Scientist: The target is a DUF123 domain-containing protein, with this sequence: MQFRAMQYTIFGQNSRQGSYILLINLDRAIKVAFGKFRKSEPLELQPSHYLYVGSALGSAKGRFPLASRLLRHASRSDSKPPHAIRSALLELFMSWGYRAPASRGDKKLHWHIDFLLDREEAELAHVFIFPGAERIEARLAATLAAMPETTPVADRLGAQDAAAGTHLFRIDKLEPLLPCLEKAMPDLIRQG

The starting minibinder has this one: MLPITLLAEMKLRKKGRLYDVQILKAVDGDDIFLFLQAENIVNNSARVYQIETQIKKKDEHKIPEVVKLLIKEFQ

Co-folded model of the target and the binder:
Amino acid sequence: MQFRAMQYTIFGQNSRQGSYILLINLDRAIKVAFGKFRKSEPLELQPSHYLYVGSALGSAKGRFPLASRLLRHASRSDSKPPHAIRSALLELFMSWGYRAPASRGDKKLHWHIDFLLDREEAELAHVFIFPGAERIEARLAATLAAMPETTPVADRLGAQDAAAGTHLFRIDKLEPLLPCLEKAMPDLIRQG
Amino acid sequence: MLPITLLAEMKLRKKGRLYDVQILKAVDGDDIFLFLQAENIVNNSARVYQIETQIKKKDEHKIPEVVKLLIKEFQ
């Protein structure tokens, strides 16, 4: 019998906008071109766990950028099954007032991380959600970069919407991750 | 969406934390989806686990056994 397990952690109260960390499990080596990053040169990724930092900010009326972004990350293109976490995220965001728009097509890959998440070898295993309007993406990336267990995948990969730096990391051991985020949490909120 | 039936509610411990757990069933044709949803809320933080599995309708009599496996997988 096969189990599909996933988890998410919410730091704070519900909001239509926020920042997030994606924990991605890759079960075998692949080559991925991240859109036009480095002129579409494929990068080789080893089987490991990866952390991606992102944000979905904006308060325009009628928008729910956090839900739209995370549900998009949890989807795959070309009729491929979505990540297991998608149904749980949808249920969560509907409880926060999200109403899914009518869909007219398949997922089109846009964000750099979409190209990794679209692969069947990659599973979105955990989402850490930081609801709120505060711009903490760079501080989250710095927190991850300071961990001895992380290694940047490539310089500036995933940073197109933020300050310079790396937003995609490989992590060699998962056990320190949640305690590290829990310890950093008060400083992340106060400095916003 | 698919109708969901609540099969059980309980409290379970995982790594020293107490979770509020629901066991849910959804039926889609010949497929039965079983879910364990667990939530731990402390101050302004929530931790949620979901574990899902699928069985065929012919195996519906095995649901009590599958629920035990879901609980074991969570803990």
């Amino acid at each position: 019998m096969q189990f599909r397990a996933m988890q998410y952690t919410i730091f704070g109260q519900n909001s239509r906008q926020g920042s997030y960390i994606l924990l991605i499990n890759l079960d075998r080596a692949i080559k991925v071109a991240f859109g036009k990053f480095r002129k579409s040169e494929p990068l080789e990724l080893q089987p490991s766990h990866y952390l991606y930092v992102g944000s979905a900010l904006g308060s325009a009326k009628g928008r729910f950028p956090l839900a739209s972004r995370l549900l998009r990350h949890a989807s795959r293109s070309d009729s491929k099954p979505p990540h297991a976490i998608r149904s749980a995220l949808l249920e969560l965001f509907m409880s926060w007032g999200y109403r899914a728009p009518a869909s007219r097509g398949d997922k089109k890959l846009h964000w750099h991380i979409d190209f990794l998440l679209d692969r069947e070898e990659a599973e979105l295993a955990h989402v850490f959600i930081f609801p709120g309007a505060e711009r903490i993406e760079a501080r989250l990336a710095a927190t991850l970069a300071a961990m001895p267990e992380t290694t940047p995948v490539a310089d500036r990969l995933g940073a197109q919407d933020a300050a310079a730096g790396t937003h995609l990391f490989r992590i060699d051991k998962l056990e320190p991750l949640l305690p590290c985020l829990e310890k950093a949490m008060p400083d992340l909120i106060r400095q916003g | 969406m698919l109708p969901i039936t609540l099969l059980a509610e309980m409290k379970l411990r995982k790594k020293g934390r107490l979770y509020d757990v629901q066991i849910l069933k959804a039926v889609d044709g010949d497929d039965i989806f079983l879910f364990l949803q667990a939530e731990n809320i402390v101050n302004n933080s929530a931790r949620v686990y979901q574990i899902e599995t699928q069985i065929k309708k012919k195996d519906e009599h095995k649901i009590p056994e599958v629920v035990k496996l879901l609980i074991k997988e969570f803990q």

Every structure and binding outcome we discuss is a computational prediction, not a measurement.

Binder loop residue N44 makes a backbone hydrogen bond with target G12. Is the N44->L variant a weaker or stronger partner?

Colleague: Weaker, the prediction says. No reliable pose emerges, so contacts can't explain it, though leucine may suit this loop poorly. The starting design remains the parent, the best so far, on which each variant is built.

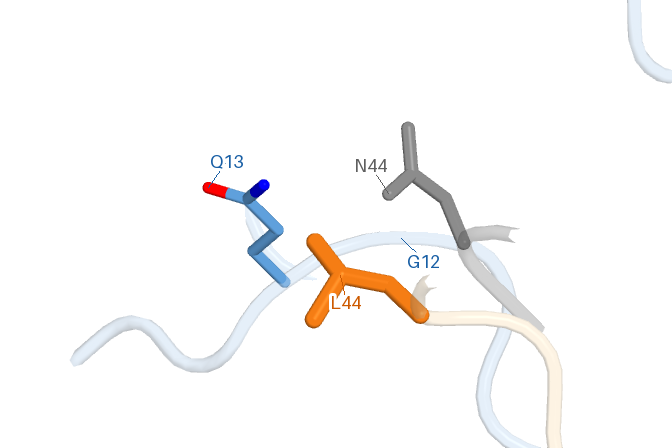
N44->L beside target G12 and Q13, with the old side chain gray, the new one orange and target residues blue. Throughout, dashed lines are the polar contacts of just the one model drawn; the text counts only contacts that most of the models share.

Scientist: Binder V48, in the fourth strand, pairs backbones with target Y8 and rests against it. Does the binder bind better with V48->M?

Colleague: No, it is predicted to bind worse, and its placement is uncertain. Valine's compact, beta-branched shape probably suits the strand better than a long, flexible methionine.

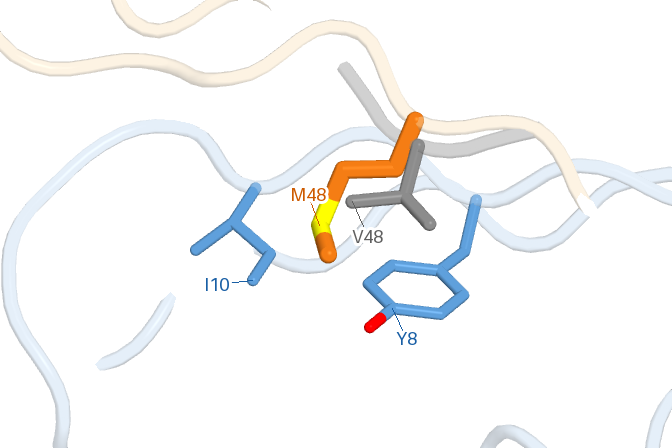
V48->M with target Y8 and I10.

Scientist: L69, in the binder's helix, only grazes target F3. How would you characterise the impact of L69->E on the bound state?

Colleague: The modelled bound state is destabilised, with no clear arrangement. So faint a contact explains little, but a charge may be unwelcome near F3 or disturb the helix's packing.

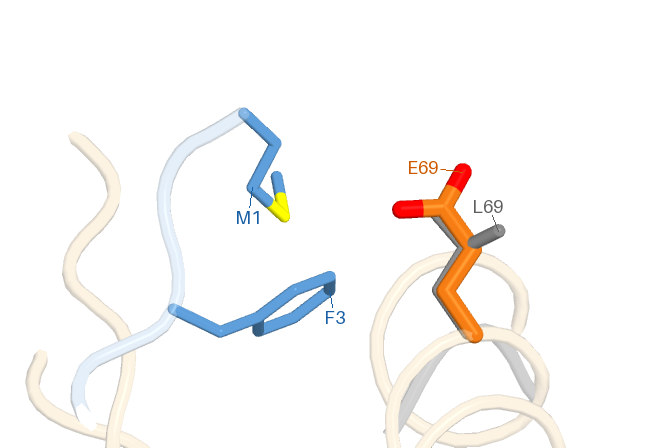
L69->E with target M1 and F3.

Scientist: Binder Q50 lies against target M6, and their backbones hydrogen-bond. Would the binder bind better or worse after Q50->I?

Colleague: Better, by prediction, so this becomes the parent. I50 keeps both interactions and reaches target A88, while binder E52 loses its packing against target R4. A branched hydrophobic side chain plausibly suits both the strand and this nonpolar patch.

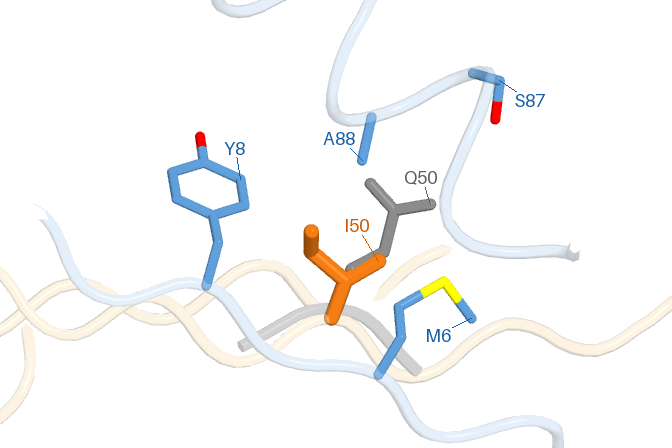
Q50->I among target M6, Y8, S87 and A88.

Scientist: Binder T53 touches target M1 and F3 and hydrogen-bonds to the backbone of Q2 between them. Is the T53->P variant a weaker or stronger partner?

Colleague: Far weaker, as computed, with no dependable pose. Proline lacks both the hydroxyl and the backbone NH, so it probably breaks the hydrogen bonding and distorts the strand.

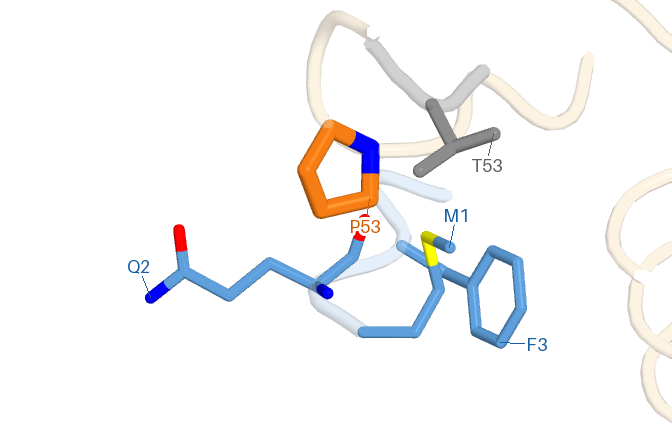
T53->P beside target M1, Q2 and F3.

Scientist: Binder R47 leans on target L178, and binder I55 just brushes target M1. Does binding improve with R47->E + I55->F?

Colleague: No, predicted binding is far worse, and the pose is unresolved. Glutamate could be repelled by nearby target E182, or phenylalanine could crowd the strand's end. Their effects can't be separated.

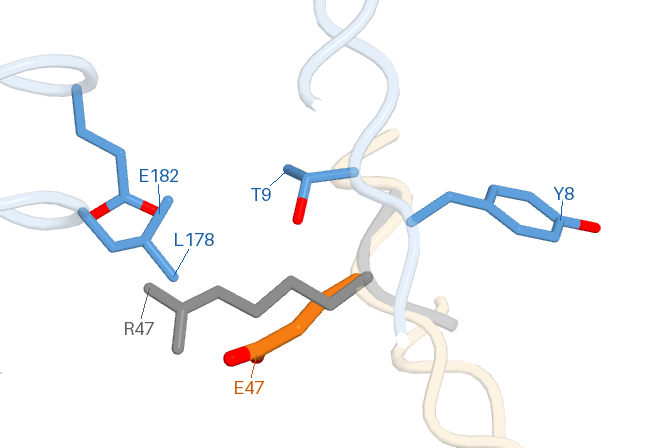
R47->E with target Y8, T9, L178 and E182.

Scientist: Binder I50 and E52 pair with the backbones of target M6 and R4, and I50 also packs against M6. What does I50->P + E52->Q do to the bound state?

Colleague: It is predicted to be greatly destabilised, leaving no trustworthy contacts. Proline can't donate a backbone hydrogen bond, and glutamine removes a negative charge near target R4. Either could contribute.

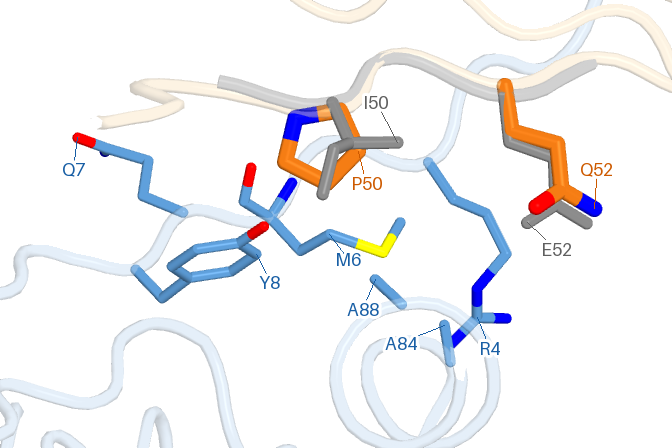
I50->P + E52->Q with target R4, M6, Q7, Y8, A84 and A88.

Scientist: Binder Y49 touches target Q7 and hydrogen-bonds to it. Would binding be better or worse after Y49->I?

Colleague: Better in the model, and the mutation is carried forward. I49 still touches Q7, which now hydrogen-bonds to binder R47 instead. Isoleucine may support the strand while another residue meets that polar need.

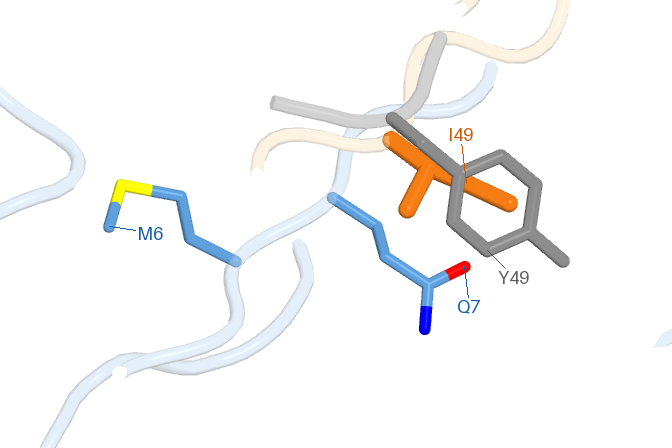
Y49->I beside target M6 and Q7.

Scientist: Binder I51 sits against target F3. Does I51->T make a weaker or stronger partner?

Colleague: A much weaker one is expected, with no settled pose. Threonine keeps the branching but is smaller and polar, which suggests that the F3 ring needs hydrophobic cover.

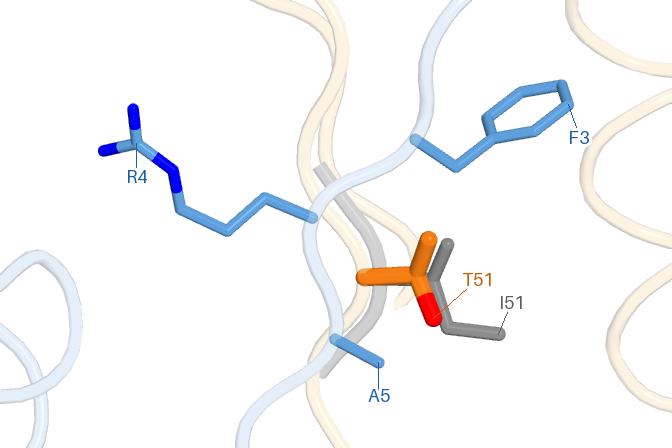
I51->T with target F3, R4 and A5.

Scientist: Back to binder V48, paired with and packed against target Y8. Does the binder do better with V48->D?

Colleague: No, computed binding is far worse, and the binder can't be placed reliably. Aspartate is a poor strand former, and burying its charge beside Y8 is probably costly.

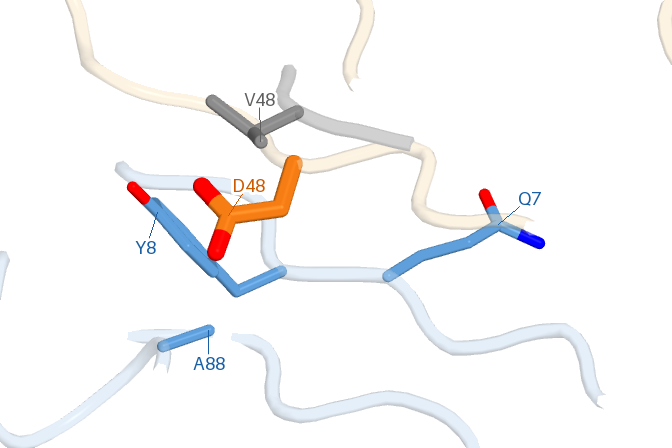
V48->D with target Q7, Y8 and A88.

Scientist: In the current parent, I50 packs against target M6 and bonds to its backbone. How does I50->M affect the bound state?

Colleague: It is destabilised, according to the prediction. Binder M50 keeps both interactions and adds a contact with target A88, so the contacts don't explain the loss. Isoleucine's shape and strand preference may matter more than reaching A88.

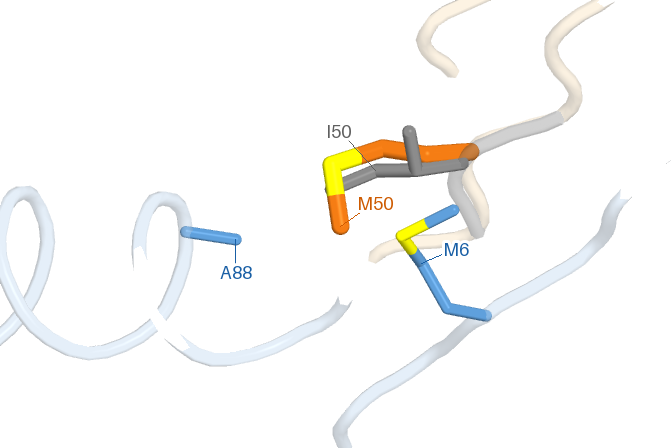
I50->M beside target M6 and A88.

Scientist: Binder S45 touches target F11, while binder V48 pairs with target Y8. Would binding be better or worse after S45->R + V48->M?

Colleague: Far worse, as modelled, and the binder docks differently. Its R45 hydrogen-bonds to target P82's backbone, touches target A84 and forms a salt bridge with target E123. Its M48 meets target L23, A125, H126 and L174, with backbone hydrogen bonds to A125 and H126. V48->M is unfavorable alone, so it may help disrupt the original pairing, but R45's share is unclear.

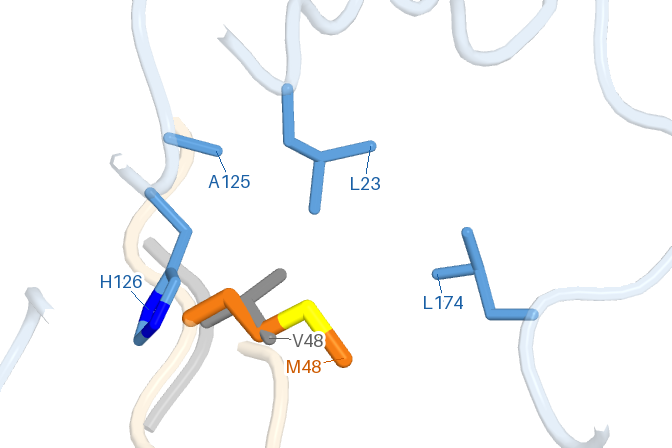
V48->M with target L23, A125, H126 and L174.

Scientist: Take binder T53 again, against target M1 and F3 and bonded to target Q2's backbone. Is the T53->V variant a weaker or stronger partner?

Colleague: Far weaker in the prediction, with no convincing pose. Valine has nearly the same shape but replaces the hydroxyl with a methyl, suggesting that the hydroxyl's hydrogen bonding matters here.

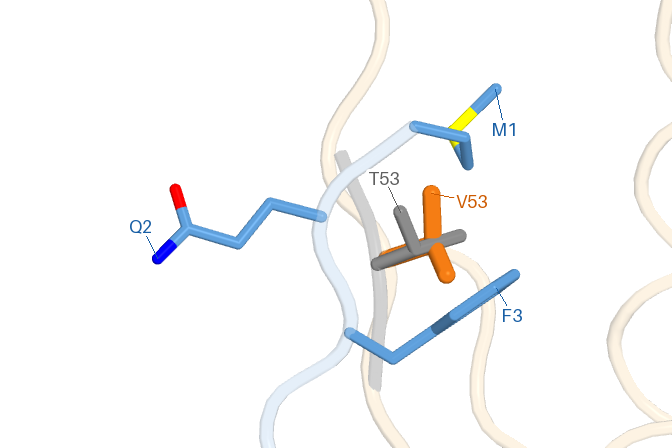
T53->V beside target M1, Q2 and F3.

Scientist: Binder A46 makes a backbone hydrogen bond with target I10. Does binding improve with A46->W?

Colleague: No, it is expected to be far worse. The complex is poorly defined, but tryptophan may be too bulky to let the strands meet.

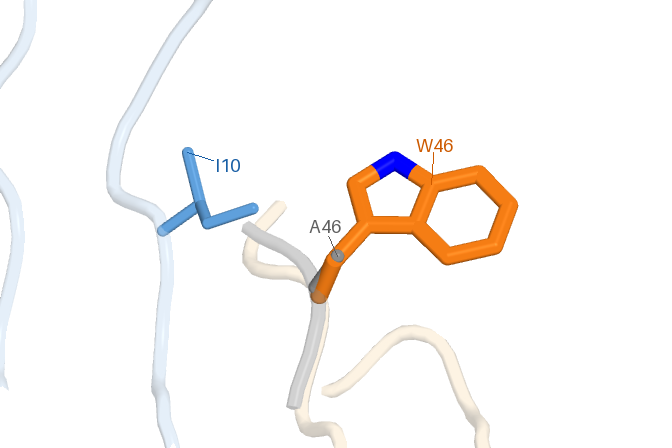
A46->W beside target I10.

Scientist: What is the impact on the bound state of I51->R, at the binder position resting on target F3?

Colleague: The computed bound state is strongly destabilised, with no clear pose. Arginine is long and charged, so together with threonine it points to a need for nonpolar surface, which size alone can't supply.

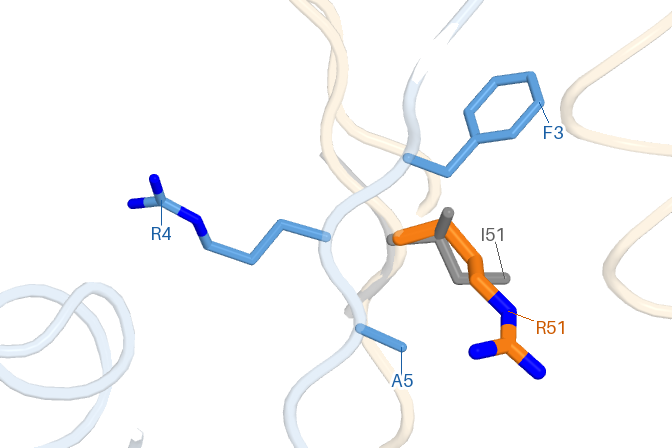
I51->R with target F3, R4 and A5.

Scientist: Binder S45 contacts target F11. Would the binder bind better or worse after S45->I?

Colleague: Far better, the model says, making this the new parent. I45 touches target F11, E182 and M185. Binder N44 gains a hydrogen bond to target Q13, and binder R47 trades its contacts with target Q7 and L178 for a salt bridge with E182. The larger hydrophobic side chain probably fills space that serine leaves open.

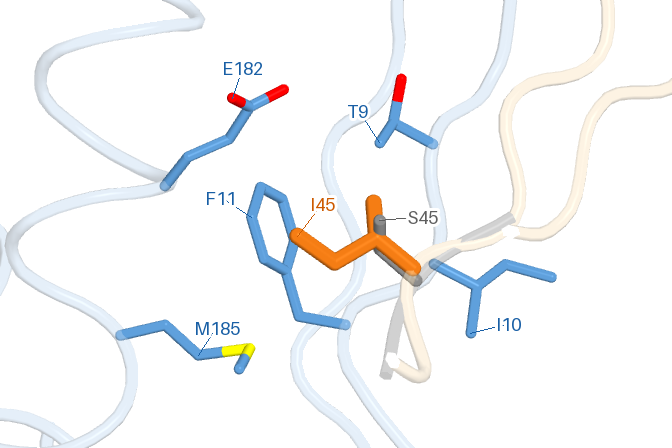
S45->I among target T9, I10, F11, E182 and M185.

Scientist: Binder loop residue I4 has no lasting target contact, and binder A46 pairs with target I10. Is the I4->K + A46->T variant a weaker or stronger partner?

Colleague: Stronger, by prediction, and both mutations are kept. Binder K4 forms a salt bridge with target E91, and binder T46 adds packing against I10 to its backbone bond. The binder's own M1 also settles against target L90 and E91. Both charge pairing and a snugger strand could help, so neither mutation gets sole credit.

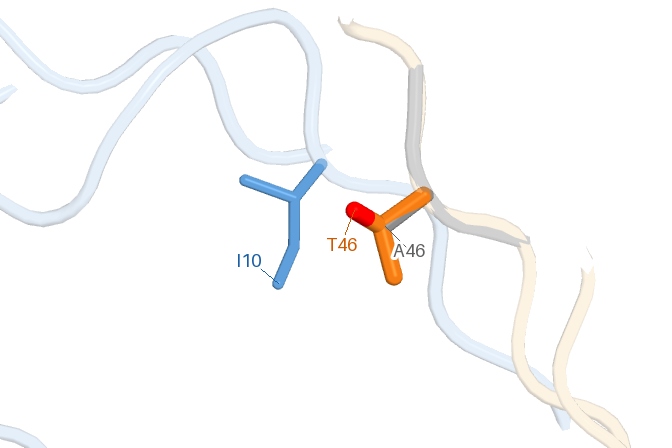
A46->T beside target I10.

Scientist: Binder N44 now touches target G12, bonds to its backbone and hydrogen-bonds to target Q13. Does the binder bind better with N44->G?

Colleague: No, predicted binding is about the same, so the parent stays. Glycine keeps only the backbone bond, suggesting that the side-chain contacts are dispensable. Both glycine and asparagine readily adopt turn conformations that leucine disfavors, which may explain the earlier result here.

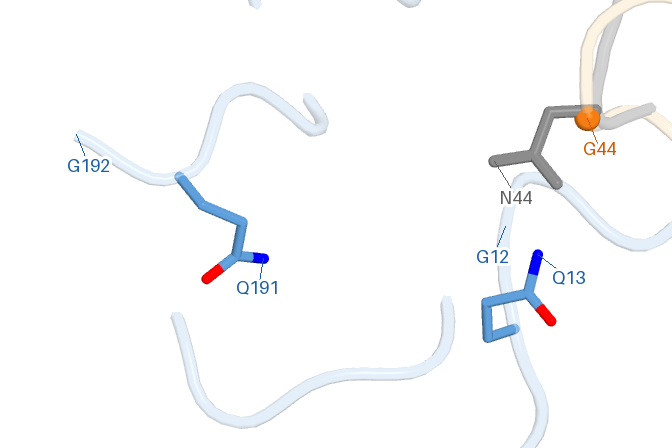
N44->G with target G12, Q13, Q191 and G192.

Scientist: Which design comes out best overall?

Colleague: The one carrying I4->K + S45->I + A46->T + Y49->I + Q50->I. It is predicted to bind far better than the start, with a confidently modelled interface. Its sequence is: MLPKTLLAEMKLRKKGRLYDVQILKAVDGDDIFLFLQAENIVNNITRVIIIETQIKKKDEHKIPEVVKLLIKEFQ

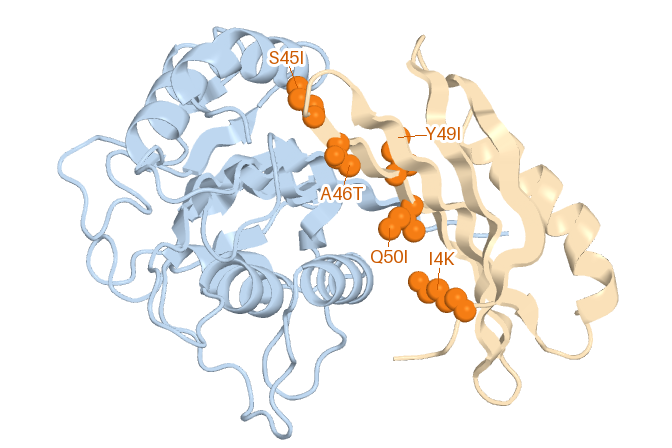
The whole final complex, with the target pale blue, the binder pale orange and side chains that differ from the start as orange spheres.

Scientist: So what does this target want from a binder?

Colleague: The predictions favor a strand paired along the target's N-terminal segment, with binder positions 44, 46, 48, 50 and 52 bonding to the backbones of target G12, I10, Y8, M6 and R4. They favor beta-branched side chains along it: I45 against target F11, V48 against target Y8, I49 against target Q7, I50 against target M6 and I51 against target F3. Binder position 53 seems to need threonine's hydroxyl, position 46 accommodates threonine, and position 44 takes asparagine or glycine.

Around that strand, binder V66, L70 and E73 cover target M1 and F3. Complementary charges line the edges: binder K4 with target E91, binder R17 and R47 with target E182, and binder E52 with target R4.

The predictions disfavor proline in the binder's strand, leucine at 44, tryptophan at 46, methionine at 48 or 50, polar or charged residues at 51, valine at 53, and negative charge at 48, 69 and possibly 47.